# Questioning a Minibinder Interface on Gluconokinase

The target is gluconokinase from Elliptochloris bilobata; the sequence may be one domain of it.

Target sequence: MLLHADPAVIVVGGVSGCGKSTVGRLLATKLRGTFYEGDEYHPPANIAKLRRGVPLTDEDRRPWLLSLQAVADNHARGAAKGKAVIACSALKRGYRRVLRGTHPPNRIAIVMLLPTNEAVQERVHARAQQGCHFMPPALLADQLATLELPPAPHDFFYGLPGAAGDRSPQENVCSILTLLARPPVQYEVF

Starting binder, 64 residues: QTILELIIEFHEHQLKMARLFGELEANGASPEELKAFYRRMRRESARYRRRIRRARRREARRRR

Structure prediction before any mutation:
């Protein structure tokens, strides 16, 4: 499928456990691009806070977001070959602006995966029992409280079926590609 | 109402607002109408966030 907007970079965002990494890896494969796991770009101090269950501040996130912006910028400028897909929670509008830098939405596209309320409730209970992620339920609640769903014209929002299995990762990739194939629209900065 | 229940209520509100914004955009709402709706979304989200902060401070005091 050819993307109508043809972005060099796609950020797949959303709260922990919404499938960002799984969807992002599949999308990168489909686009024959490079997948970047945003969590790998955290400085060690951030990782230590997350393991203790302490929420990150905006100040904690700044160096992390700047590292990811540099990756995105390299692809958007053509300095790095091929397309990039970056998994990054990108919960606030200000974080998404940092990631995009000076590039327009049709060059660095951001797609937010939105869990249903049912999926949130299931993930809170399931994560407490499974322990396979290092993100305790209190941090998921904090991410939901932090999440800014701005109706910015250049930010795409997409509801993710919950853990109940309403939508597969492949269905989500197809939906993202369909979204990005739509004709370009004029964007204003709010 | 627990802090978690309040956060889930906030998430439900955000999903509803995102759907309504999408409907306005699909129906050809002007940039000015979209900006006005976005400002409303921000005000309502700020109210929820203040409620959550207050609830967290009350719970922190009880744990001392």
């Amino acid at each position: 499928m050819l993307l109508h907007a043809d972005p060099a970079v796609i950020v797949v965002g959303g709260v922990s456990g919404c499938g960002k990494s799984t969807v992002g890896r599949l999308l990168a494969t489909k686009l024959r691009g490079t997948f970047y796991e945003g969590d790998e770009y955290h400085p060690p101090a951030n990782i230590a806070k997350l393991r203790r269950g302490v929420p990150l501040t905006d100040e904690d996130r700044r160096p992390w977001l700047l590292s990811l912006q540099a990756v995105a910028d390299n692809h958007a400028r053509g300095a790095a070959k091929g397309k990039a897909v970056i998994a990054c929670s990108a919960l606030k509008r200000g974080y998404r602006r940092v990631l995009r830098g000076t590039h327009p939405p049709n060059r660095i596209a951001i797609v937010m995966l939105l869990p249903t309320n049912e999926a949130v409730q299931e993930r809170v209970h399931a994560r407490a029992q499974q322990g396979c992620h290092f993100m305790p339920p209190a941090l998921l609640a904090d991410q939901l409280a932090t999440l800014e769903l701005p109706p910015a014209p250049h930010d795409f929002f997409y509801g993710l079926p919950g853990a109940a299995g309403d939508r597969s990762p492949q269905e989500n990739v197809c939906s993202i590609l369909t979204l990005l194939a739509r004709p370009p629209v004029q964007y204003e900065v709010f | 109402q627990t802090i978690l229940e309040l956060i889930i209520e906030f998430h439900e509100h955000q999903l509803k607002m995102a759907r309504l914004f999408g409907e306005l955009e699909a129906n050809g709402a002007s940039p000015e109408e979209l900006k006005a709706f976005y400002r409303r979304m921000r005000r309502e989200s700020a109210r929820y966030r203040r409620r959550i902060r207050r609830a967290r401070r009350r719970e922190a005091r009880r744990r001392r």

Every structure here is modelled, and every verdict on binding is computed from those modelled interfaces; nothing was measured.

## Helix 1 beside Ala145 and Asn117

### Trial 1

Does F10V compromise binding relative to the incumbent, here the starting binder?

Prediction: Yes, it compromises it, and the incumbent stays. Phe10 sits on the binder's helix 1 and packs against the target's Ala145. With Val10 the model settles on no reliable pose, so the new contacts can't be read. Val is much smaller than Phe and has no aromatic ring, so it probably covers less of the target's nonpolar surface.

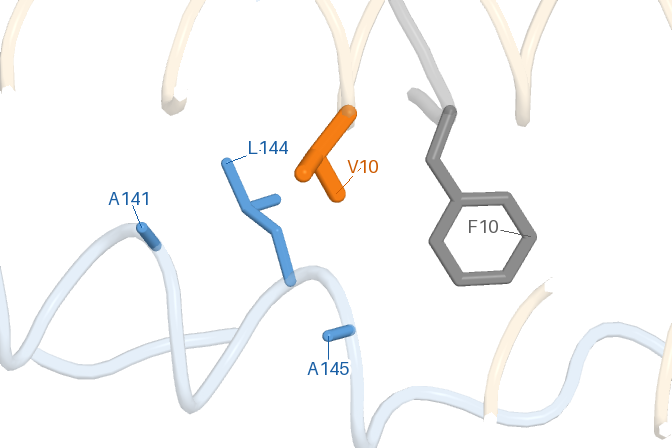
Close-up of F10V, with the old side chain in gray, the new one in orange and target residues Ala141, Leu144 and Ala145 in blue. Only one of the repeated predictions is pictured each time, with dashes for its possible hydrogen bonds; the text counts only contacts that most of the models share.

### Trial 2

Rate the pair E12R and Y38F as positive, negative, or null for affinity.

Prediction: Null, most likely, so neither replacement is carried forward. On helix 1, Glu12 hydrogen-bonds to the target's Asn117 and packs on it; Arg12 keeps only the packing. On helix 2, Tyr38 packs on the target's Pro151 and Phe190, and Phe38 holds both while adding Pro150. Phe keeps Tyr's aromatic ring, which likely explains why that packing survives.

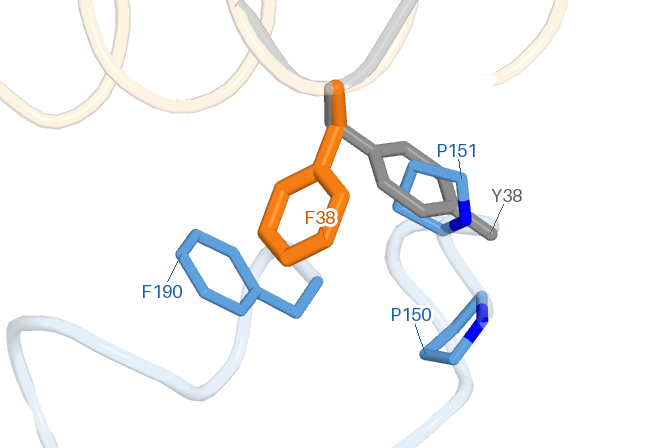
Close-up of Y38F, the old binder laid onto the new pose, with target residues Pro150, Pro151 and Phe190.

## Helix 2 against the Ala145 to Leu147 backbone

### Trial 3

If the variant with L34M and R49N were made, would it lose grip on the target?

Prediction: Yes, its grip would loosen, and by a large margin. The incumbent stays. Both positions are on helix 2. Leu34 makes only a marginal contact with the target's Phe190, while the side chain of Arg49 hydrogen-bonds to the backbone of the target's Ala145 and Leu147. The variant has no trustworthy pose, so its contacts are unknown. Asn is shorter than Arg and uncharged, so it probably can't replace those bonds, though L34M was changed at the same time.

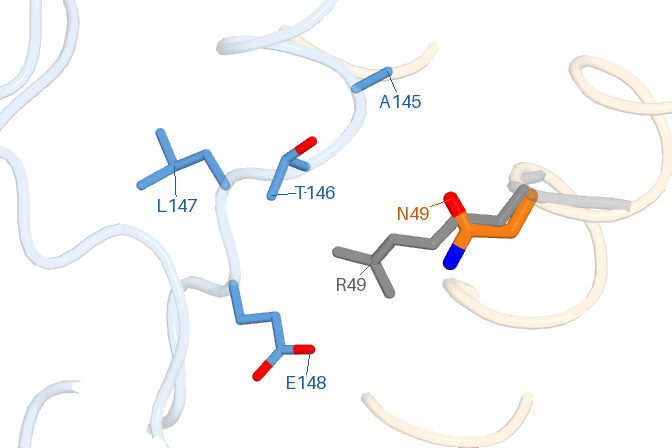
Close-up of R49N, the variant laid onto the earlier design's pose, with target residues Ala145, Thr146, Leu147 and Glu148.

### Trial 4

Which better describes the variant with I7E and R49W: a stronger binder than the incumbent, or a weaker one?

Prediction: A weaker one, and the incumbent stays. Ile7, on helix 1, packs into a nonpolar patch of the target formed by Ala141, Leu144 and Ala145. Arg49 is again the residue bonded to the backbone of Ala145 and Leu147. Here too the model offers no dependable pose. A charged Glu is likely a poor match for that nonpolar patch, but Trp49 also gives up Arg's charge, and the trial can't separate the two.

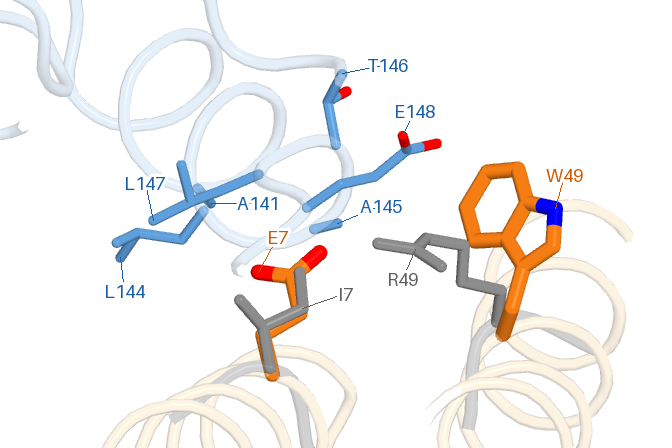
Close-up of R49W and I7E, the variant laid onto the earlier design's pose, with target residues Ala141, Leu144, Ala145, Thr146, Leu147 and Glu148.

## Helix 1 along the Leu144 to Leu149 stretch

### Trial 5

What happens to affinity for the target when Q14K and A18M are introduced into the binder?

Prediction: Affinity rises, and both replacements join the incumbent. On helix 1, the side chain of Gln14 hydrogen-bonds to the backbone of the target's Leu147 and packs on Leu149. Lys14 keeps both contacts and adds a bond to the backbone of Leu144. Ala18 only grazes Leu149, whereas Met18 packs on Leu114 and Leu149. Met's longer nonpolar side chain probably helps here, but the two changes arrive together and share any credit.

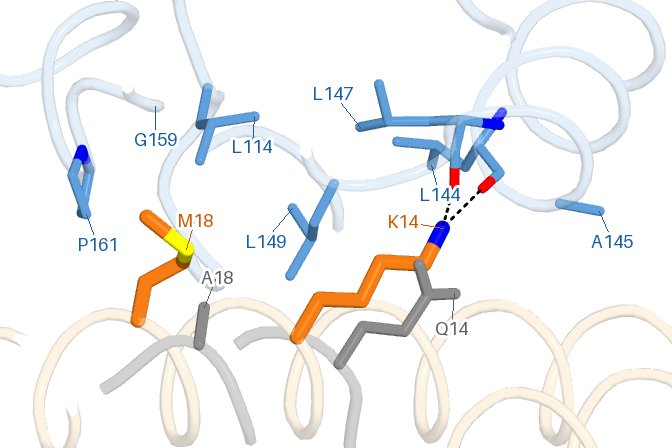
Close-up of Q14K and A18M, with target residues Leu114, Leu144, Ala145, Leu147, Leu149, Gly159 and Pro161.

### Trial 6

Does the pair H11M and Y38S compromise binding relative to the incumbent?

Prediction: Yes, it compromises it, and severely; the incumbent stays. On helix 1, the side chain of His11 hydrogen-bonds to the backbone of the target's Pro115 and packs on Pro115 and Leu144. Met11 loses the bond but packs more widely, on Pro115, Val120, Leu144 and Leu147. On helix 2, Tyr38 bonds to the target's Arg93 and packs on Pro151 and Phe190, while Ser38 has only a faint touch on Pro151. Small Ser38 likely leaves a gap that the extra packing doesn't repay, although the loss can't be pinned on either change.

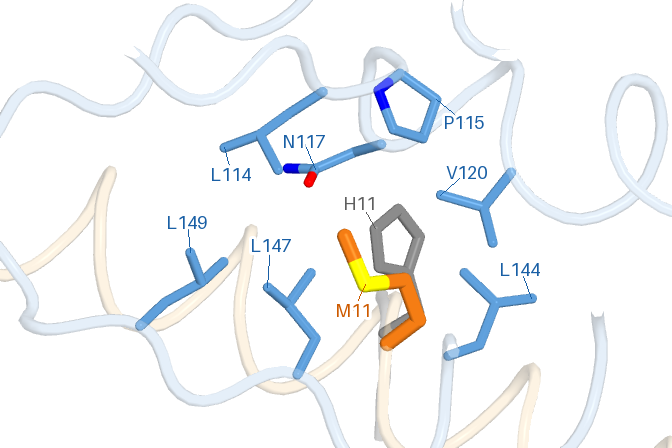
Close-up of H11M, with target residues Leu114, Pro115, Asn117, Val120, Leu144, Leu147 and Leu149.

## From Asn117 and Val124 across to Phe190

### Trial 7

Rate the pair E12L and K35E as positive, negative, or null for affinity.

Prediction: Negative, most likely, and the incumbent stays. The direct contacts hardly change: residue 12 on helix 1 still packs on the target's Asn117, and residue 35 on helix 2 still packs on its Phe190. Elsewhere, the binder's Leu4 lets go of the target's Val124. A nonpolar Leu beside polar Asn117 is perhaps a poorer match than Glu, but the contacts don't settle the matter.

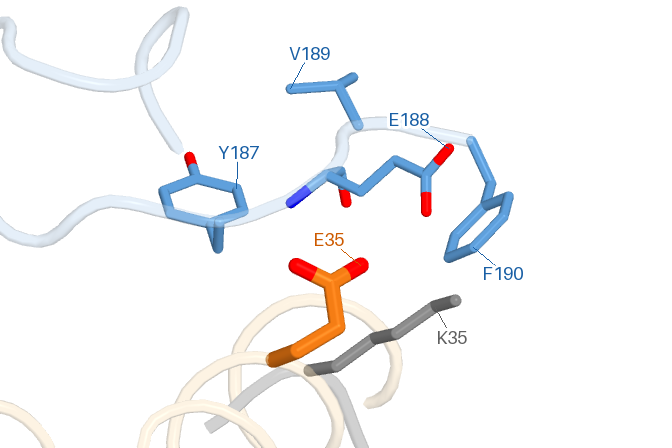
Close-up of K35E, with target residues Tyr187, Glu188, Val189 and Phe190.

### Trial 8

If the variant with L4F and R42F were made, would it lose grip on the target?

Prediction: No, its grip stays about the same, and the incumbent is kept. On helix 1, Leu4 packs on the target's Val124; Phe4 does too and adds Ala141. On helix 2, Arg42 lies close to the target's Arg93, a pairing of like charges, and Phe42 instead packs on Arg93 and Pro150. Glu12 also regains its hydrogen bond to Asn117. These look like gains, and the contacts don't show why they bring no predicted benefit.

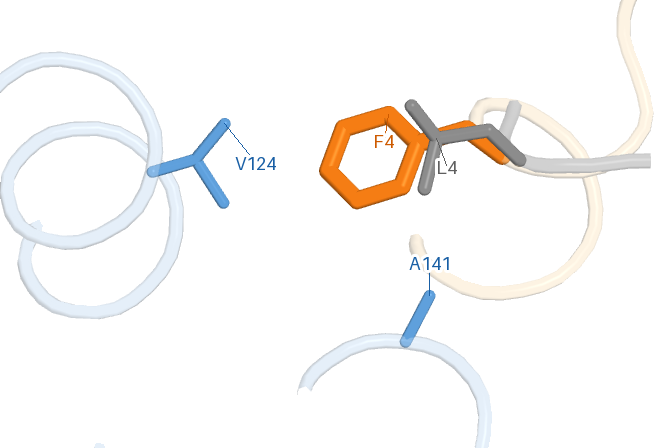
Close-up of L4F, with target residues Val124 and Ala141.

### Trial 9

Which better describes the variant with I8F and M17S: a stronger binder than the incumbent, or a weaker one?

Prediction: A stronger binder, and both replacements are carried forward. Both sit on helix 1. Ile8 packs on the target's Val120. Phe8 packs on Asn117, Val120, Gln121 and Leu144, and its backbone hydrogen-bonds to Asn117. Residue 17 has no steady contact with the target before or after. The large aromatic ring of Phe probably covers more surface, enough to offset Leu4 and His11 losing their packing on Val124 and Pro115. Still, no trial tests I8F alone.

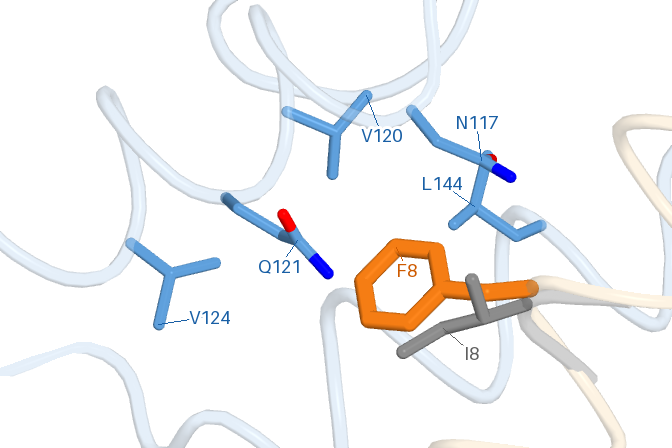
Close-up of I8F, with target residues Asn117, Val120, Gln121, Val124 and Leu144.

## The Pro150 to Pro153 loop

### Trial 10

What happens to affinity for the target when F21M is introduced into the binder?

Prediction: Affinity rises, and Met21 joins the incumbent. In the current pose Phe21, on helix 1, only brushes the target's Val185 and Tyr187. Met21 packs on Pro150 and Pro153 instead, and the neighbouring Ser17 now packs on Pro150. Met is nonpolar and flexible, so it can probably fit against the prolines better than a rigid ring. As the only change, F21M earns the predicted gain by itself.

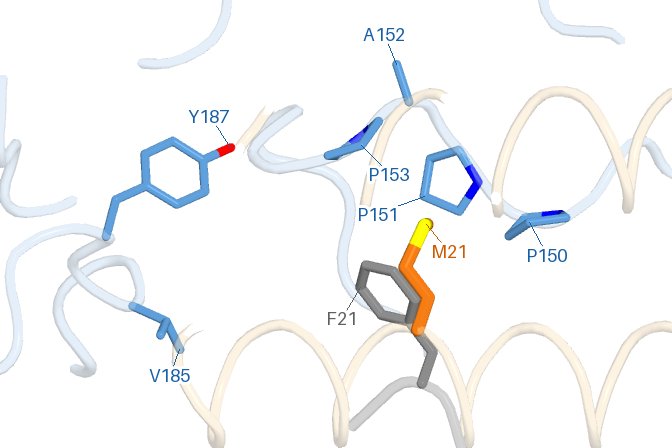
Close-up of F21M, with target residues Pro150, Pro151, Ala152, Pro153, Val185 and Tyr187.

### Trial 11

Does the pair H11Y and K35Q compromise binding relative to the incumbent?

Prediction: No, it's an improvement, and both replacements are carried forward. Tyr11, on helix 1, keeps His11's side-chain bond to the backbone of the target's Pro115 and its packing on Asn117 and Leu144, then adds Val120 and Leu147. On helix 2, Lys35 makes slight contact with Pro153, while Gln35 packs on it. Lys14 gains a bond to the backbone of Ala145, though Arg49 loses one to that of Thr146. Tyr's larger aromatic side chain likely accounts for the wider packing at position 11, but the pair shares the credit.

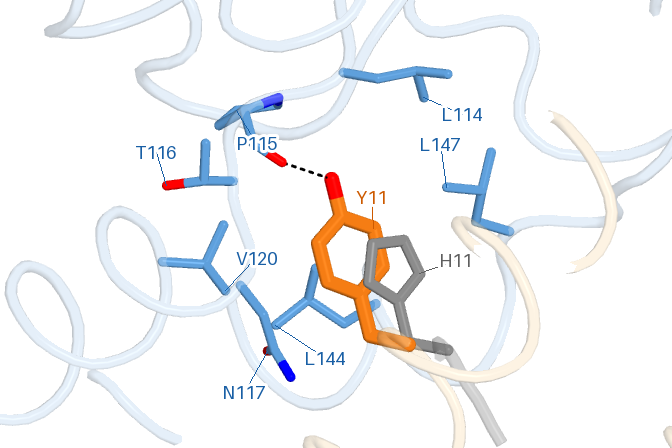
Close-up of H11Y, with target residues Leu114, Pro115, Thr116, Asn117, Val120, Leu144 and Leu147.

## The far end of helix 1, near Val185

### Trial 12

Rate E25S as positive, negative, or null for affinity.

Prediction: Null, most likely, so the incumbent keeps Glu25. This residue of helix 1 packs on the target's Val185, and the smaller Ser25 scarcely reaches it. Since shrinking the side chain changes so little, that contact probably contributes little to binding.

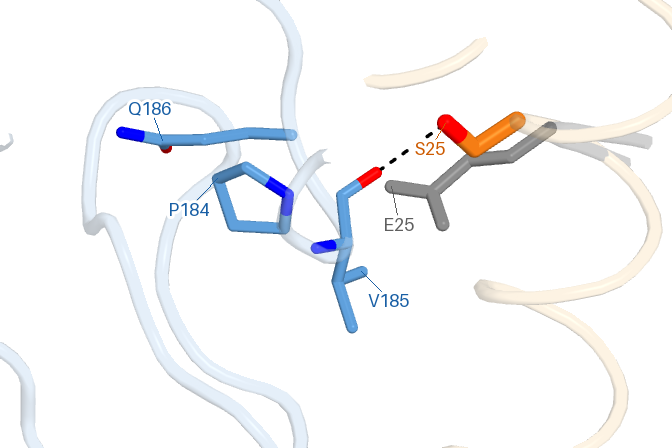
Close-up of E25S, with target residues Pro184, Val185 and Gln186.

### Trial 13

If the variant with S17P and E25N were made, would it lose grip on the target?

Prediction: Yes, its grip would loosen greatly, and the incumbent stays. Ser17 packs on the target's Pro150; Pro17 has no steady contact. Asn25 swaps Val185 for packing on Leu179 and hydrogen bonds to Arg182 from both its side chain and its backbone. The whole pose shifts, and Tyr11 loses Val120 while Ile7 loses Ala145. Proline is a poor fit within a helix, so Pro17 is a plausible cause, though the pair isn't separated.

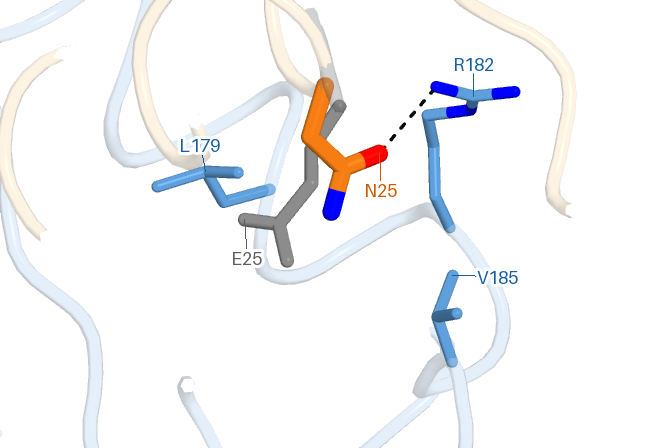
Close-up of E25N, the old binder laid onto the new pose, with target residues Leu179, Arg182 and Val185.

## Pro150 and Asp142

### Trial 14

Which better describes the variant with S17E and R56S: a stronger binder than the incumbent, or a weaker one?

Prediction: A weaker one, and the incumbent stays. Glu17 still packs on the target's Pro150. On helix 2, Arg56 forms a salt bridge with the target's Asp142, and Ser56 has no steady contact. Tyr38 also trades its bond to Arg93 for one to the backbone of Pro151. Losing the attraction between opposite charges at position 56 is a likely cost, with S17E's share unknown.

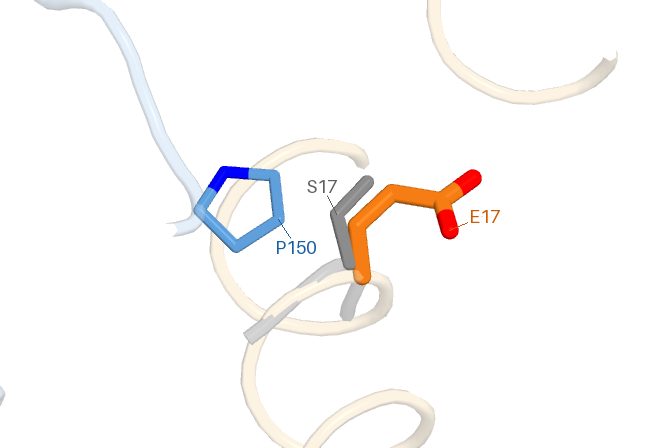
Close-up of S17E, with target residue Pro150.

## Val185 and Tyr187

### Trial 15

What happens to affinity for the target when E25Y is introduced into the binder?

Prediction: Affinity holds roughly steady, and the incumbent is unchanged. Glu25 packs on the target's Val185, while Tyr25 packs on Tyr187 instead. One contact replaces another, which probably explains the lack of a clear change.

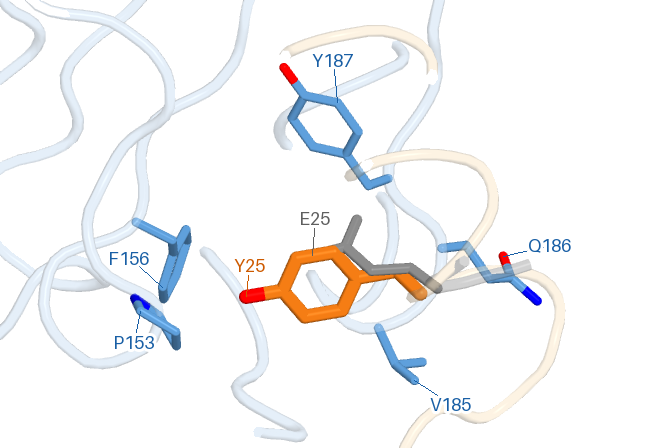
Close-up of E25Y, with target residues Pro153, Phe156, Val185, Gln186 and Tyr187.

## The best design

The overall best is the incumbent set in trial 11. It differs from the starting binder by I8F, H11Y, Q14K, M17S, A18M, F21M and K35Q, and is predicted to bind far better.

Final binder sequence: QTILELIFEFYEHKLKSMRLMGELEANGASPEELQAFYRRMRRESARYRRRIRRARRREARRRR

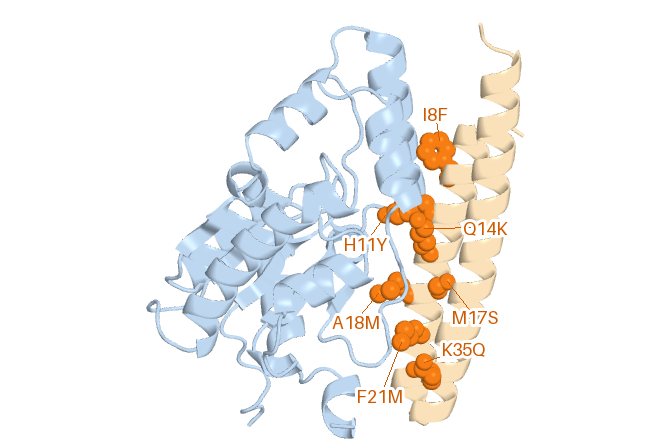
The whole final complex, with the target in pale blue, the binder in pale orange and the side chains that differ from the start as orange spheres.

## What this target wants from a binder

The predictions favor a helix 1 that is largely nonpolar where it meets the target. Phe10 is best kept, since Val there is predicted to weaken binding. Met21 has the clearest support among the gains, having been tested alone against Pro150 and Pro153. Phe8, Tyr11 and Met18 also look favorable, each offering a large side chain to a mostly nonpolar surface, but each arrived with a partner.

Polar side chains matter where they meet the target's backbone or its charges. Lys14 suits the backbone from Leu144 to Leu147, and Arg49 looks worth keeping for the same stretch: both of its replacements fared worse, each alongside another change. Arg56 opposite Asp142 likewise seems useful. At position 38, an aromatic side chain appears to be what counts, because Phe came through about even in a pair and Ser was in a pair that fell badly.

The predictions advise against a charge at position 7, proline at position 17 and a small side chain at position 38, all with the doubt that paired changes leave. Position 25 is forgiving: Ser and Tyr each leave predicted affinity about where it was, so effort is better spent elsewhere.